Student: The target is the sulfurtransferase complex subunit TusB from Thalassotalea.

Target sequence: MLHIIRQSPFQQDISHELACLLTSHDEVVLIDDGVYFCQCLHLQLLLDKSKTVYLVQEHAQARGISAAKGTLGITFDELSTLILEANKTLTWQT

Starting nanobody sequence: QVKLEESGGGLVQAGRSLRLSCAASEHTPIVYRMGWFRQAPGKERESVAVIDLARGTTSYADSVKGRFTISRDNAKKTLYLQMNSLKPEDTAVYYCAAQKPFRDSWTSWGQGTQVTVSS

This is the structural model for those sequences.
């Protein structure tokens, strides 16, 4: 499953709920305000419990956010490919 | 699809070094792991070195640990294999491979580059 995180952990911290749902085969992509996970200690929980955590580079750059260690930067165009290749998606947004 | 092209193979004397390169096309889909594999005549293809592109973690076959180093230039999307202290047993066709998201298998392969180590 691909978890698409659009909301900031500083607006609503979904880390506990997400950690209960993640399996080692699940992947995460940080988009829009979800890129603020790069500045949150709870990012480590996502890194530990998921296969890969992706970061949309354009969304991070627009917010002045540097990619966190352990995340895989992708372009906005690559995001579309990632979503199409996923079997199931779950979006986290307010 | 991912298009992979190996280069840098050739004939080299034992004890010398060689650096293999694997270029991916600019239209390459997302990959999260890349690796080098080799196949000697009459043998099955074997894993040599693997790198996780997010975490940067690497793994090596026991036969090459301490002699070979896998690395990636993310800006150039190029994979490297530095092969030091080469032995005749390292003679093989070397293949670059990549693994796409949501796949448990190596989904893309290069055509291979021959490495021959003479004694």
């Amino acid at each position: 499953m691909l978890h698409i995180i659009r909301q900031s952990p500083f607006q609503q911290d979904i880390s506990h709920e997400l950690a209960c749902l993640l399996t080692s085969h699940d992947e995460v992509v940080l988009i829009d305000d979800g890129v603020y996970f790069c500045q949150c200690l709870h990012l480590q929980l996502l890194l530990d419990k998921s296969k890969t955590v992706y970061l949309v580079q354009e969304h991070a750059q627009a917010r002045g956010i540097s990619a966190a260690k352990g995340t895989l930067g992708i372009t906005f165009d690559e995001l579309s490919t990632l979503i199409l290749e996923a079997n199931k998606t779950l979006t986290w947004q307010t | 699809q991912v298009k992979l092209e190996e280069s840098g193979g050739g004939l080299v004397q034992a004890g010398r070094s060689l650096r293999l390169s694997c270029a991916a096309s600019e239209h390459t889909p997302i990959v999260y792991r890349m690796g080098w594999f080799r196949q000697a005549p009459g043998k099955e293809r074997e894993s040599v070195a693997v790198i996780d592109l997010a975490r940067g973690t690497t793994s090596y076959a026991d036969s090459v640990k301490g002699r070979f180093t896998i690395s990636r230039d993310n800006a150039k999307k190029t994979l490297y294999l530095q092969m030091n202290s080469l032995k005749p047993e390292d003679t093989a066709v070397y293949y670059c491979a990549a693994q796409k998201p949501f796949r448990d298998s190596w989904t893309s392969w290069g055509q291979g580059t021959q490495v021959t180590v003479s004694s």

Tutor: All the structures and outcomes we discuss are computed predictions, not measurements.

Student: Numbering each chain sequentially, the binder's F102 in CDR3 rests against target L2, E27, L82, E85 and A86, and its backbone hydrogen-bonds to E27. If F102->D is the only difference from our reference, the starting design, does predicted binding stay the same?

Tutor: No, it is predicted to decrease. The variant has no reliable docked position. A charged aspartate probably makes a poor substitute for a ring lying against leucines and flanked by glutamates.

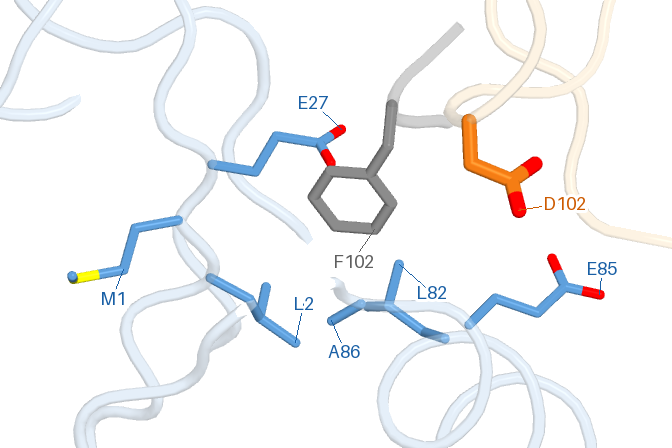
F102->D beside target L2, E27, L82, E85 and A86, with the old side chain gray, the new one orange and target residues blue. Here and below, any dashes link polar atoms that lie close in one sampled model; the description keeps to bonds found in a majority of the models.

Student: In the same loop, K100 forms a salt bridge with target E85, and P101 lies against target Y54 and L82. Can K100->H/P101->I/F102->N out-bind the reference?

Tutor: No, it is predicted to fall short, and its placement is uncertain. Giving up a positive charge, a rigid proline and an aromatic ring could each matter, but their effects can't be separated here.

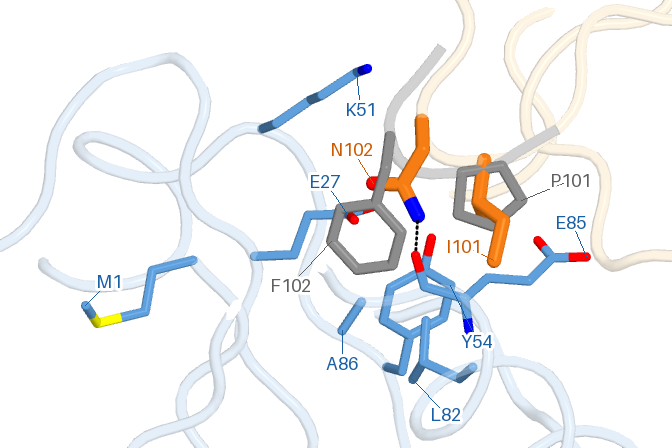
P101->I and F102->N with target E27, Y54, L82 and E85.

Student: Q99, also in CDR3, has no consistent target contact. Is predicted binding increased, decreased or unchanged by Q99->R?

Tutor: Essentially unchanged in the prediction, so Q99 stays. Arginine finds no lasting partner either. The salt bridge from binder D104 to target K51 disappears, without an evident cost.

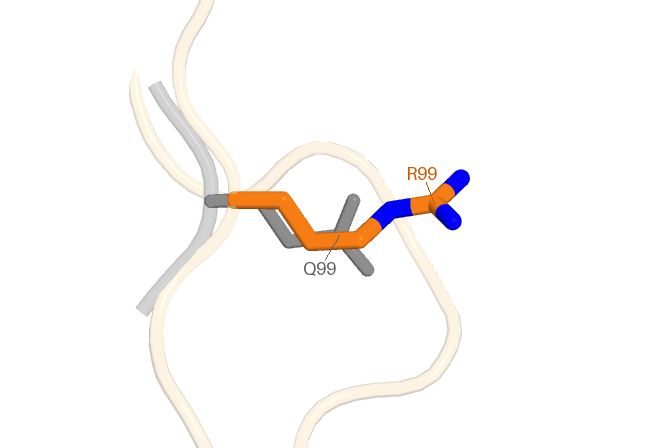
Q99->R, with no target residue near enough to draw.

Student: A54 in CDR2 sits against target L72. Does A54->G make the nanobody a weaker binder?

Tutor: No, it is predicted to be stronger, and this variant becomes the reference. Glycine only grazes target G70, T71 and L72, so new contacts don't explain the gain. Losing the methyl group may let the loop adopt a more comfortable shape.

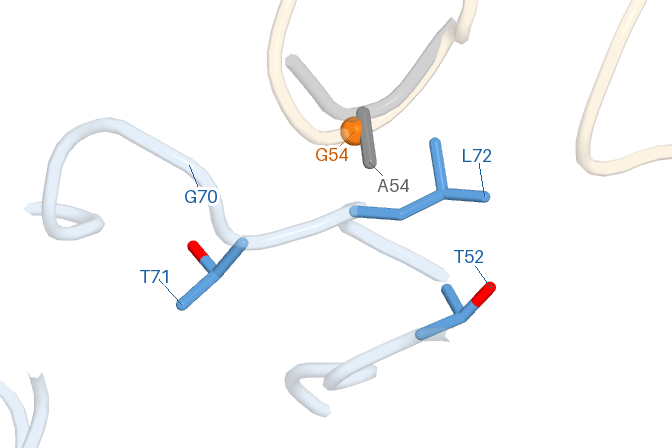
A54->G near target T52, G70, T71 and L72.

Student: Its neighbor R55 now hydrogen-bonds to the backbone of target L47, S50 and K51. Would R55->Y hurt how the binder sticks?

Tutor: Yes, it's predicted to hurt, and no clear binding arrangement emerges. Backbone carbonyl oxygens suit a flexible, positively charged hydrogen-bond donor, and a stiff, neutral tyrosine probably can't serve them as well.

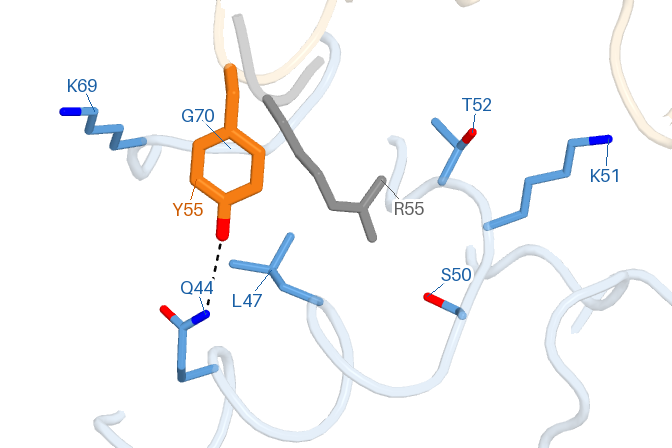
R55->Y with target L47, S50, K51 and G70.

Student: With G54 in place, binder Q99 still lacks a regular partner. If Q99->R is the only change to this reference, does binding remain the same?

Tutor: Yes, it is expected to stay about the same, and the edit is left out. Arginine again makes no stable contact. Salt bridges from binder D104 to target K51 and from framework K77 to target E78 are lost, suggesting that neither is decisive here.

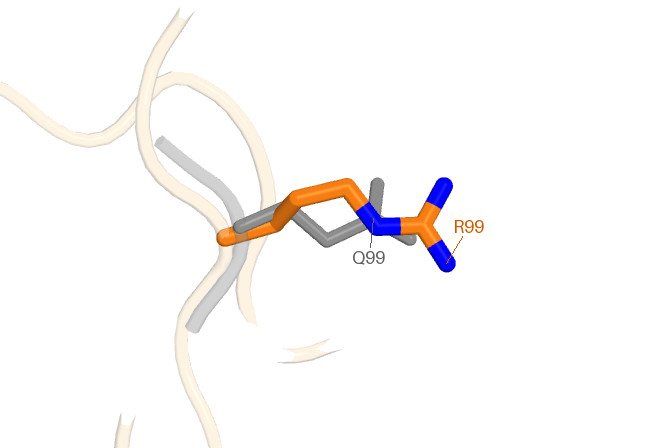
Q99->R, with no target residue within drawing distance.

Student: The binder's P101 contacts target L82 in this reference. Can P101->R out-bind it?

Tutor: No, it is predicted to fall far short, with no trustworthy fit to inspect. Proline offers a compact nonpolar surface and restrains the CDR3 backbone, and arginine likely sacrifices both.

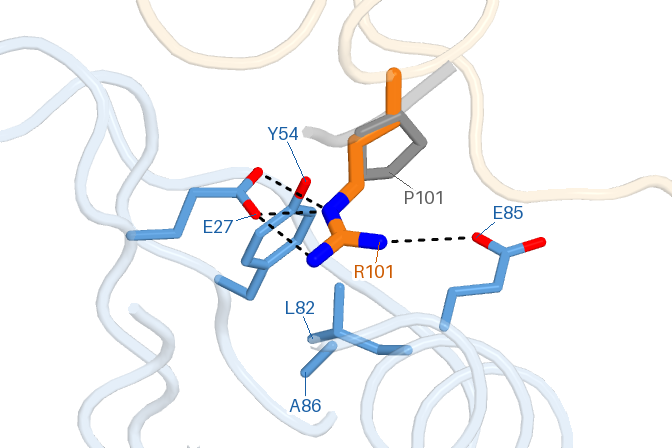
P101->R among target E27, Y54, L82, E85 and A86.

Student: How would you classify P101->K, which puts lysine at that same contact with target L82?

Tutor: Predicted binding is greatly decreased, and the docking is again unresolved. Both long, positive side chains fare badly despite nearby target glutamates, which suggests that proline's shape matters more here than a possible charge pair.

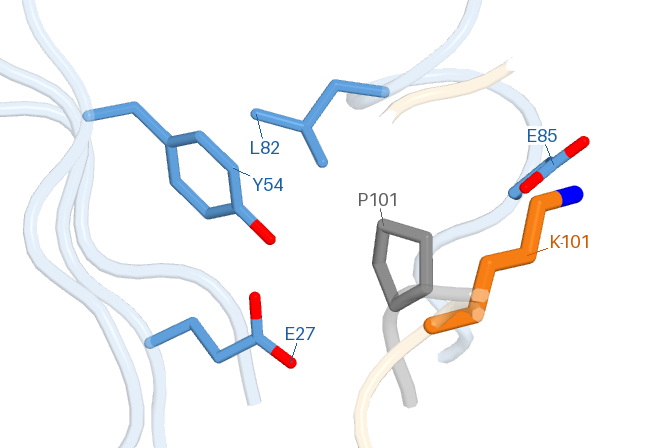
P101->K laid onto the reference pose, with target E27, Y54, L82 and E85.

Student: Back in CDR2, R55 donates hydrogen bonds to the target backbone at L47, S50 and K51. Does R55->D weaken the binder?

Tutor: Yes, it is predicted to be far weaker and can't be placed reliably. Aspartate can't donate those bonds, and its charge would face electron-rich oxygens. Together with the tyrosine result, this points to a need for a positive donor.

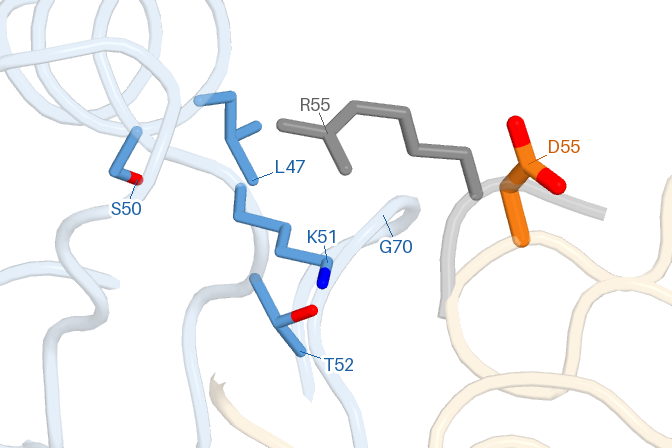
R55->D beside target L47, S50, K51, T52 and G70.

Student: L53, also in CDR2, leans on target L72. Would L53->Y hurt?

Tutor: Yes, it's expected to hurt binding. The new contacts are uncertain, but a larger, flat ring may not fit where the leucines meet.

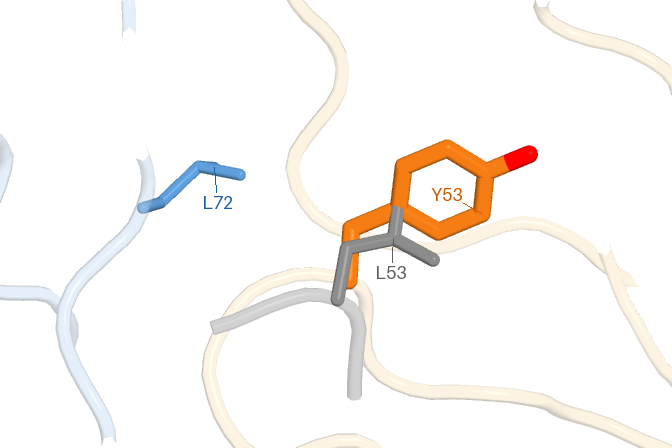
L53->Y next to target L72.

Student: I30 in CDR1 nestles against target I74, E78 and L82. Binder G54 skims target G70 through L72, and D104 in CDR3 pairs with target K51. With I30->N/G54->N/D104->Y, does binding remain the same?

Tutor: No, it is predicted to drop sharply, leaving no convincing complex. The variant gives up a hydrophobic side chain, glycine's freedom and a negative charge together, so no single edit can take the blame.

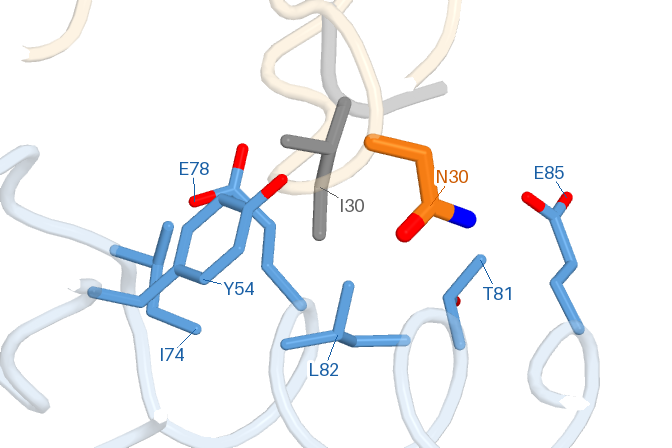
I30->N laid onto the reference pose, near target Y54, I74, E78 and L82.

Student: Can I30->F alone, changing only that contact with target I74, E78 and L82, out-bind the reference?

Tutor: No, it falls short in the prediction, without a well-defined position on the target. Being hydrophobic seems insufficient here, and the ring may be too bulky.

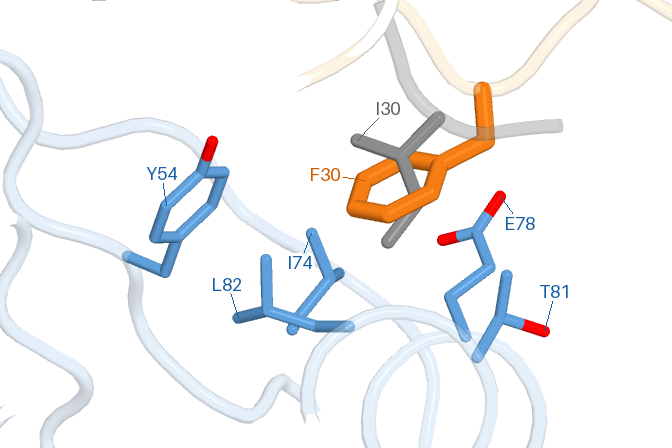
I30->F with target Y54, I74, E78, T81 and L82.

Student: Y32 in CDR1 lies against target K51 and hydrogen-bonds to it. Is binding increased, decreased or unchanged by Y32->T?

Tutor: Greatly increased, by prediction, so T32 joins G54 in the reference. Threonine contacts target Y54 instead, while the bridge from binder K77 to target E78 is lost. A smaller residue may relieve crowding near target K51 and let the surfaces fit better. Even a residue that makes a hydrogen bond can be worth replacing.

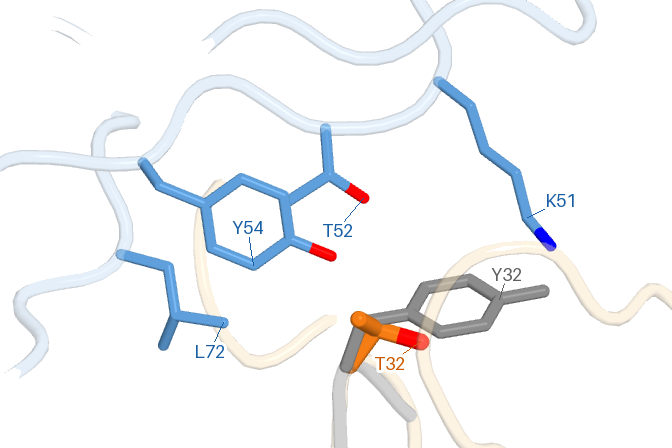
Y32->T beside target K51, T52, Y54 and L72.

Student: Binder G54 still brushes target G70 through L72, R55 bonds to the target backbone, and F102 covers the patch around target L2 and L82. Does G54->N/R55->L/F102->I make a weaker binder?

Tutor: Yes, much weaker as modelled, with no dependable docking. Leucine can't supply arginine's hydrogen bonds, asparagine may restrict CDR2, and isoleucine branches close to the backbone. Any of these could contribute.

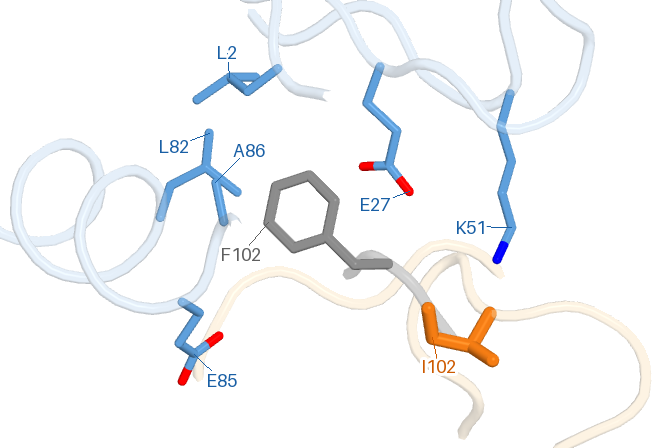
F102->I laid onto the reference pose, with target L2, E27, L82, E85 and A86.

Student: Binder R55 and F102 have those same contacts, while K100 now only just reaches target E85. Would R55->K/K100->R/F102->L hurt?

Tutor: No, it's actually predicted to help, and all three edits enter the reference. K55 keeps the hydrogen bonds to the backbone of target L47, S50 and K51, rests against L47, and adds a backbone-to-backbone bond with target G70. R100 forms a salt bridge with target E85. L102 retains the backbone bond to target E27 and contacts E27, L82 and A86.

Elsewhere, binder Q99 gains a hydrogen bond to target K51, binder R33 brings a like charge close to that lysine, and binder I30 loses touch with target L82. Keeping each position's chemical character while adjusting its shape plausibly improves the fit, but the credit belongs to the set.

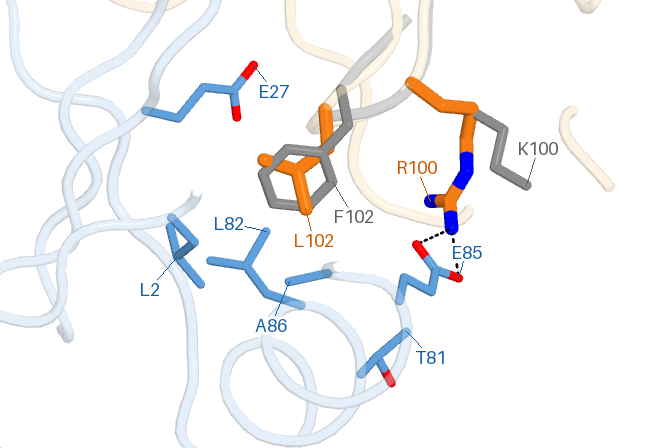
K100->R and F102->L near target L2, E27, L82, E85 and A86.

Student: The binder's I30 now touches target I74 and E78. If I30->L is the only difference, does binding remain the same?

Tutor: Yes, predicted binding is about equal, so I30 stays. Leucine keeps those contacts and also reaches target Y54, without a clear benefit. Given the earlier phenylalanine result, a medium-sized aliphatic side chain seems to suit this spot.

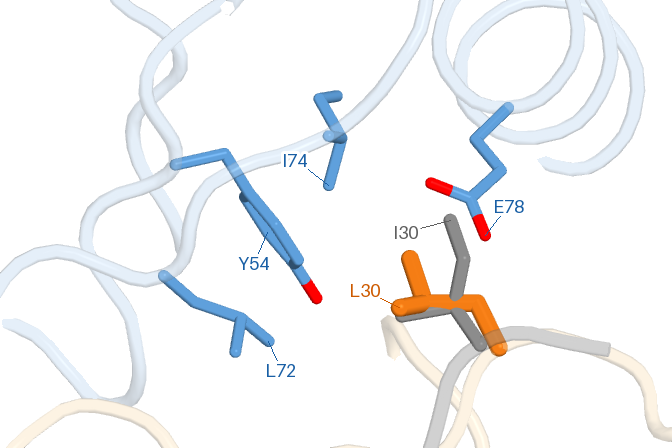
I30->L with target Y54, L72, I74 and E78.

Student: Binder K55 holds the target backbone at L47, S50, K51 and G70. In CDR3, R100 pairs with target E85, and R103's backbone bonds to target K51. Can K55->P/R100->Y/R103->Y out-bind the reference?

Tutor: No, it is predicted to fall far short. P55 merely grazes target G70, and Y100 hardly meets target K51, while Y103 preserves the backbone bond. The lost hydrogen bonds at 55 and salt bridge at 100 are likely causes, though neither is isolated.

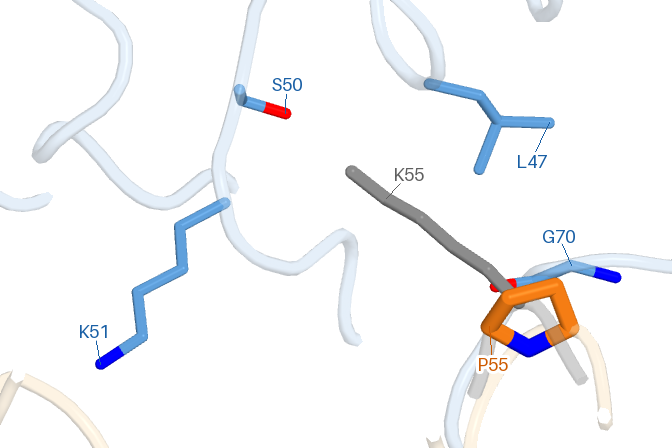
K55->P beside target L47, S50, K51 and G70.

Student: Besides K55's bonds, the reference has I30 against target I74 and E78, and D104 hydrogen-bonded to target H25 and paired with target K51. How would you classify I30->K/K55->Y/D104->L?

Tutor: Computed binding is greatly decreased, and the variant's position is unclear. Tyrosine at 55 already fares poorly alone in an earlier reference. Adding charge at 30 and removing it at 104 may compound that.

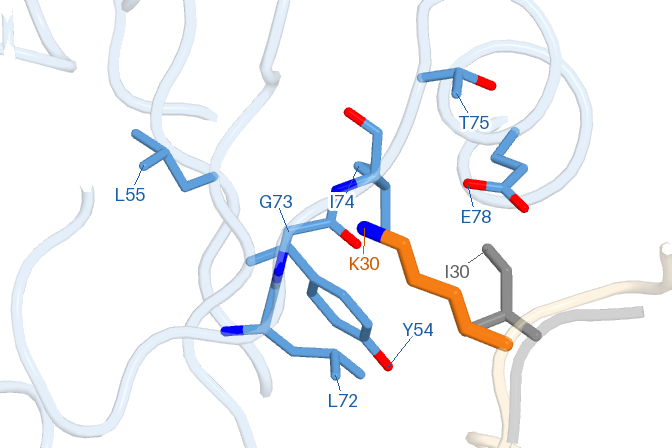
I30->K laid onto the reference pose, near target Y54, L72, I74 and E78.

Student: The binder's L102 contacts target E27, L82 and A86, with a backbone bond to E27. Does L102->V make it a weaker binder?

Tutor: Yes, far weaker in the prediction. Valine keeps the backbone bond and the contact with target A86, but no longer fits against E27 or L82. Binder K55 also loses its bond to target G70. Valine is probably too short to fill this patch, and the mismatch may shift CDR2 as well.

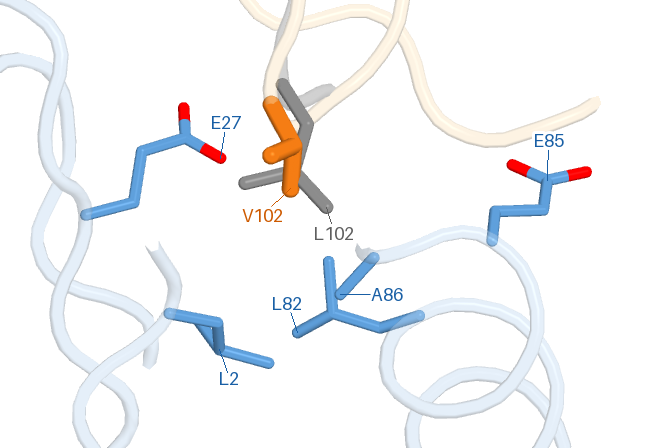
L102->V among target L2, E27, L82, E85 and A86.

Student: Which design comes out best overall?

Tutor: The reference carrying Y32->T/A54->G/R55->K/K100->R/F102->L. It is predicted to bind far better than the start, and its interface is modelled with confidence.

Final sequence: QVKLEESGGGLVQAGRSLRLSCAASEHTPIVTRMGWFRQAPGKERESVAVIDLGKGTTSYADSVKGRFTISRDNAKKTLYLQMNSLKPEDTAVYYCAAQRPLRDSWTSWGQGTQVTVSS

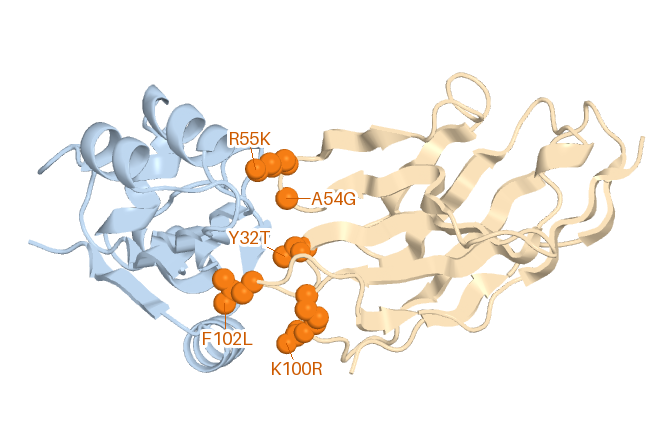
The whole final complex, with the target pale blue, the binder pale orange and side chains that differ from the start as orange spheres.

Student: What does this target want from a binder?

Tutor: The predictions favor nonpolar CDR3 contacts around target L82, with proline at binder position 101 and a side chain with leucine's reach at 102. Polar contacts surround them: binder R100 pairs with target E85, while binder Q99, D104 and the backbone of R103 engage target K51.

In CDR2, they favor lysine or arginine at 55, facing the backbone of target L47, S50 and K51, along with glycine at 54 and leucine at 53. In CDR1, they favor the small threonine at 32 against target Y54, and isoleucine or leucine at 30 against target I74 and E78.

On the binder, they argue against aromatic rings at 30, 32, 53 and 55, aspartate at 55 or 102, long positive side chains at 101, and shortening 102 to valine.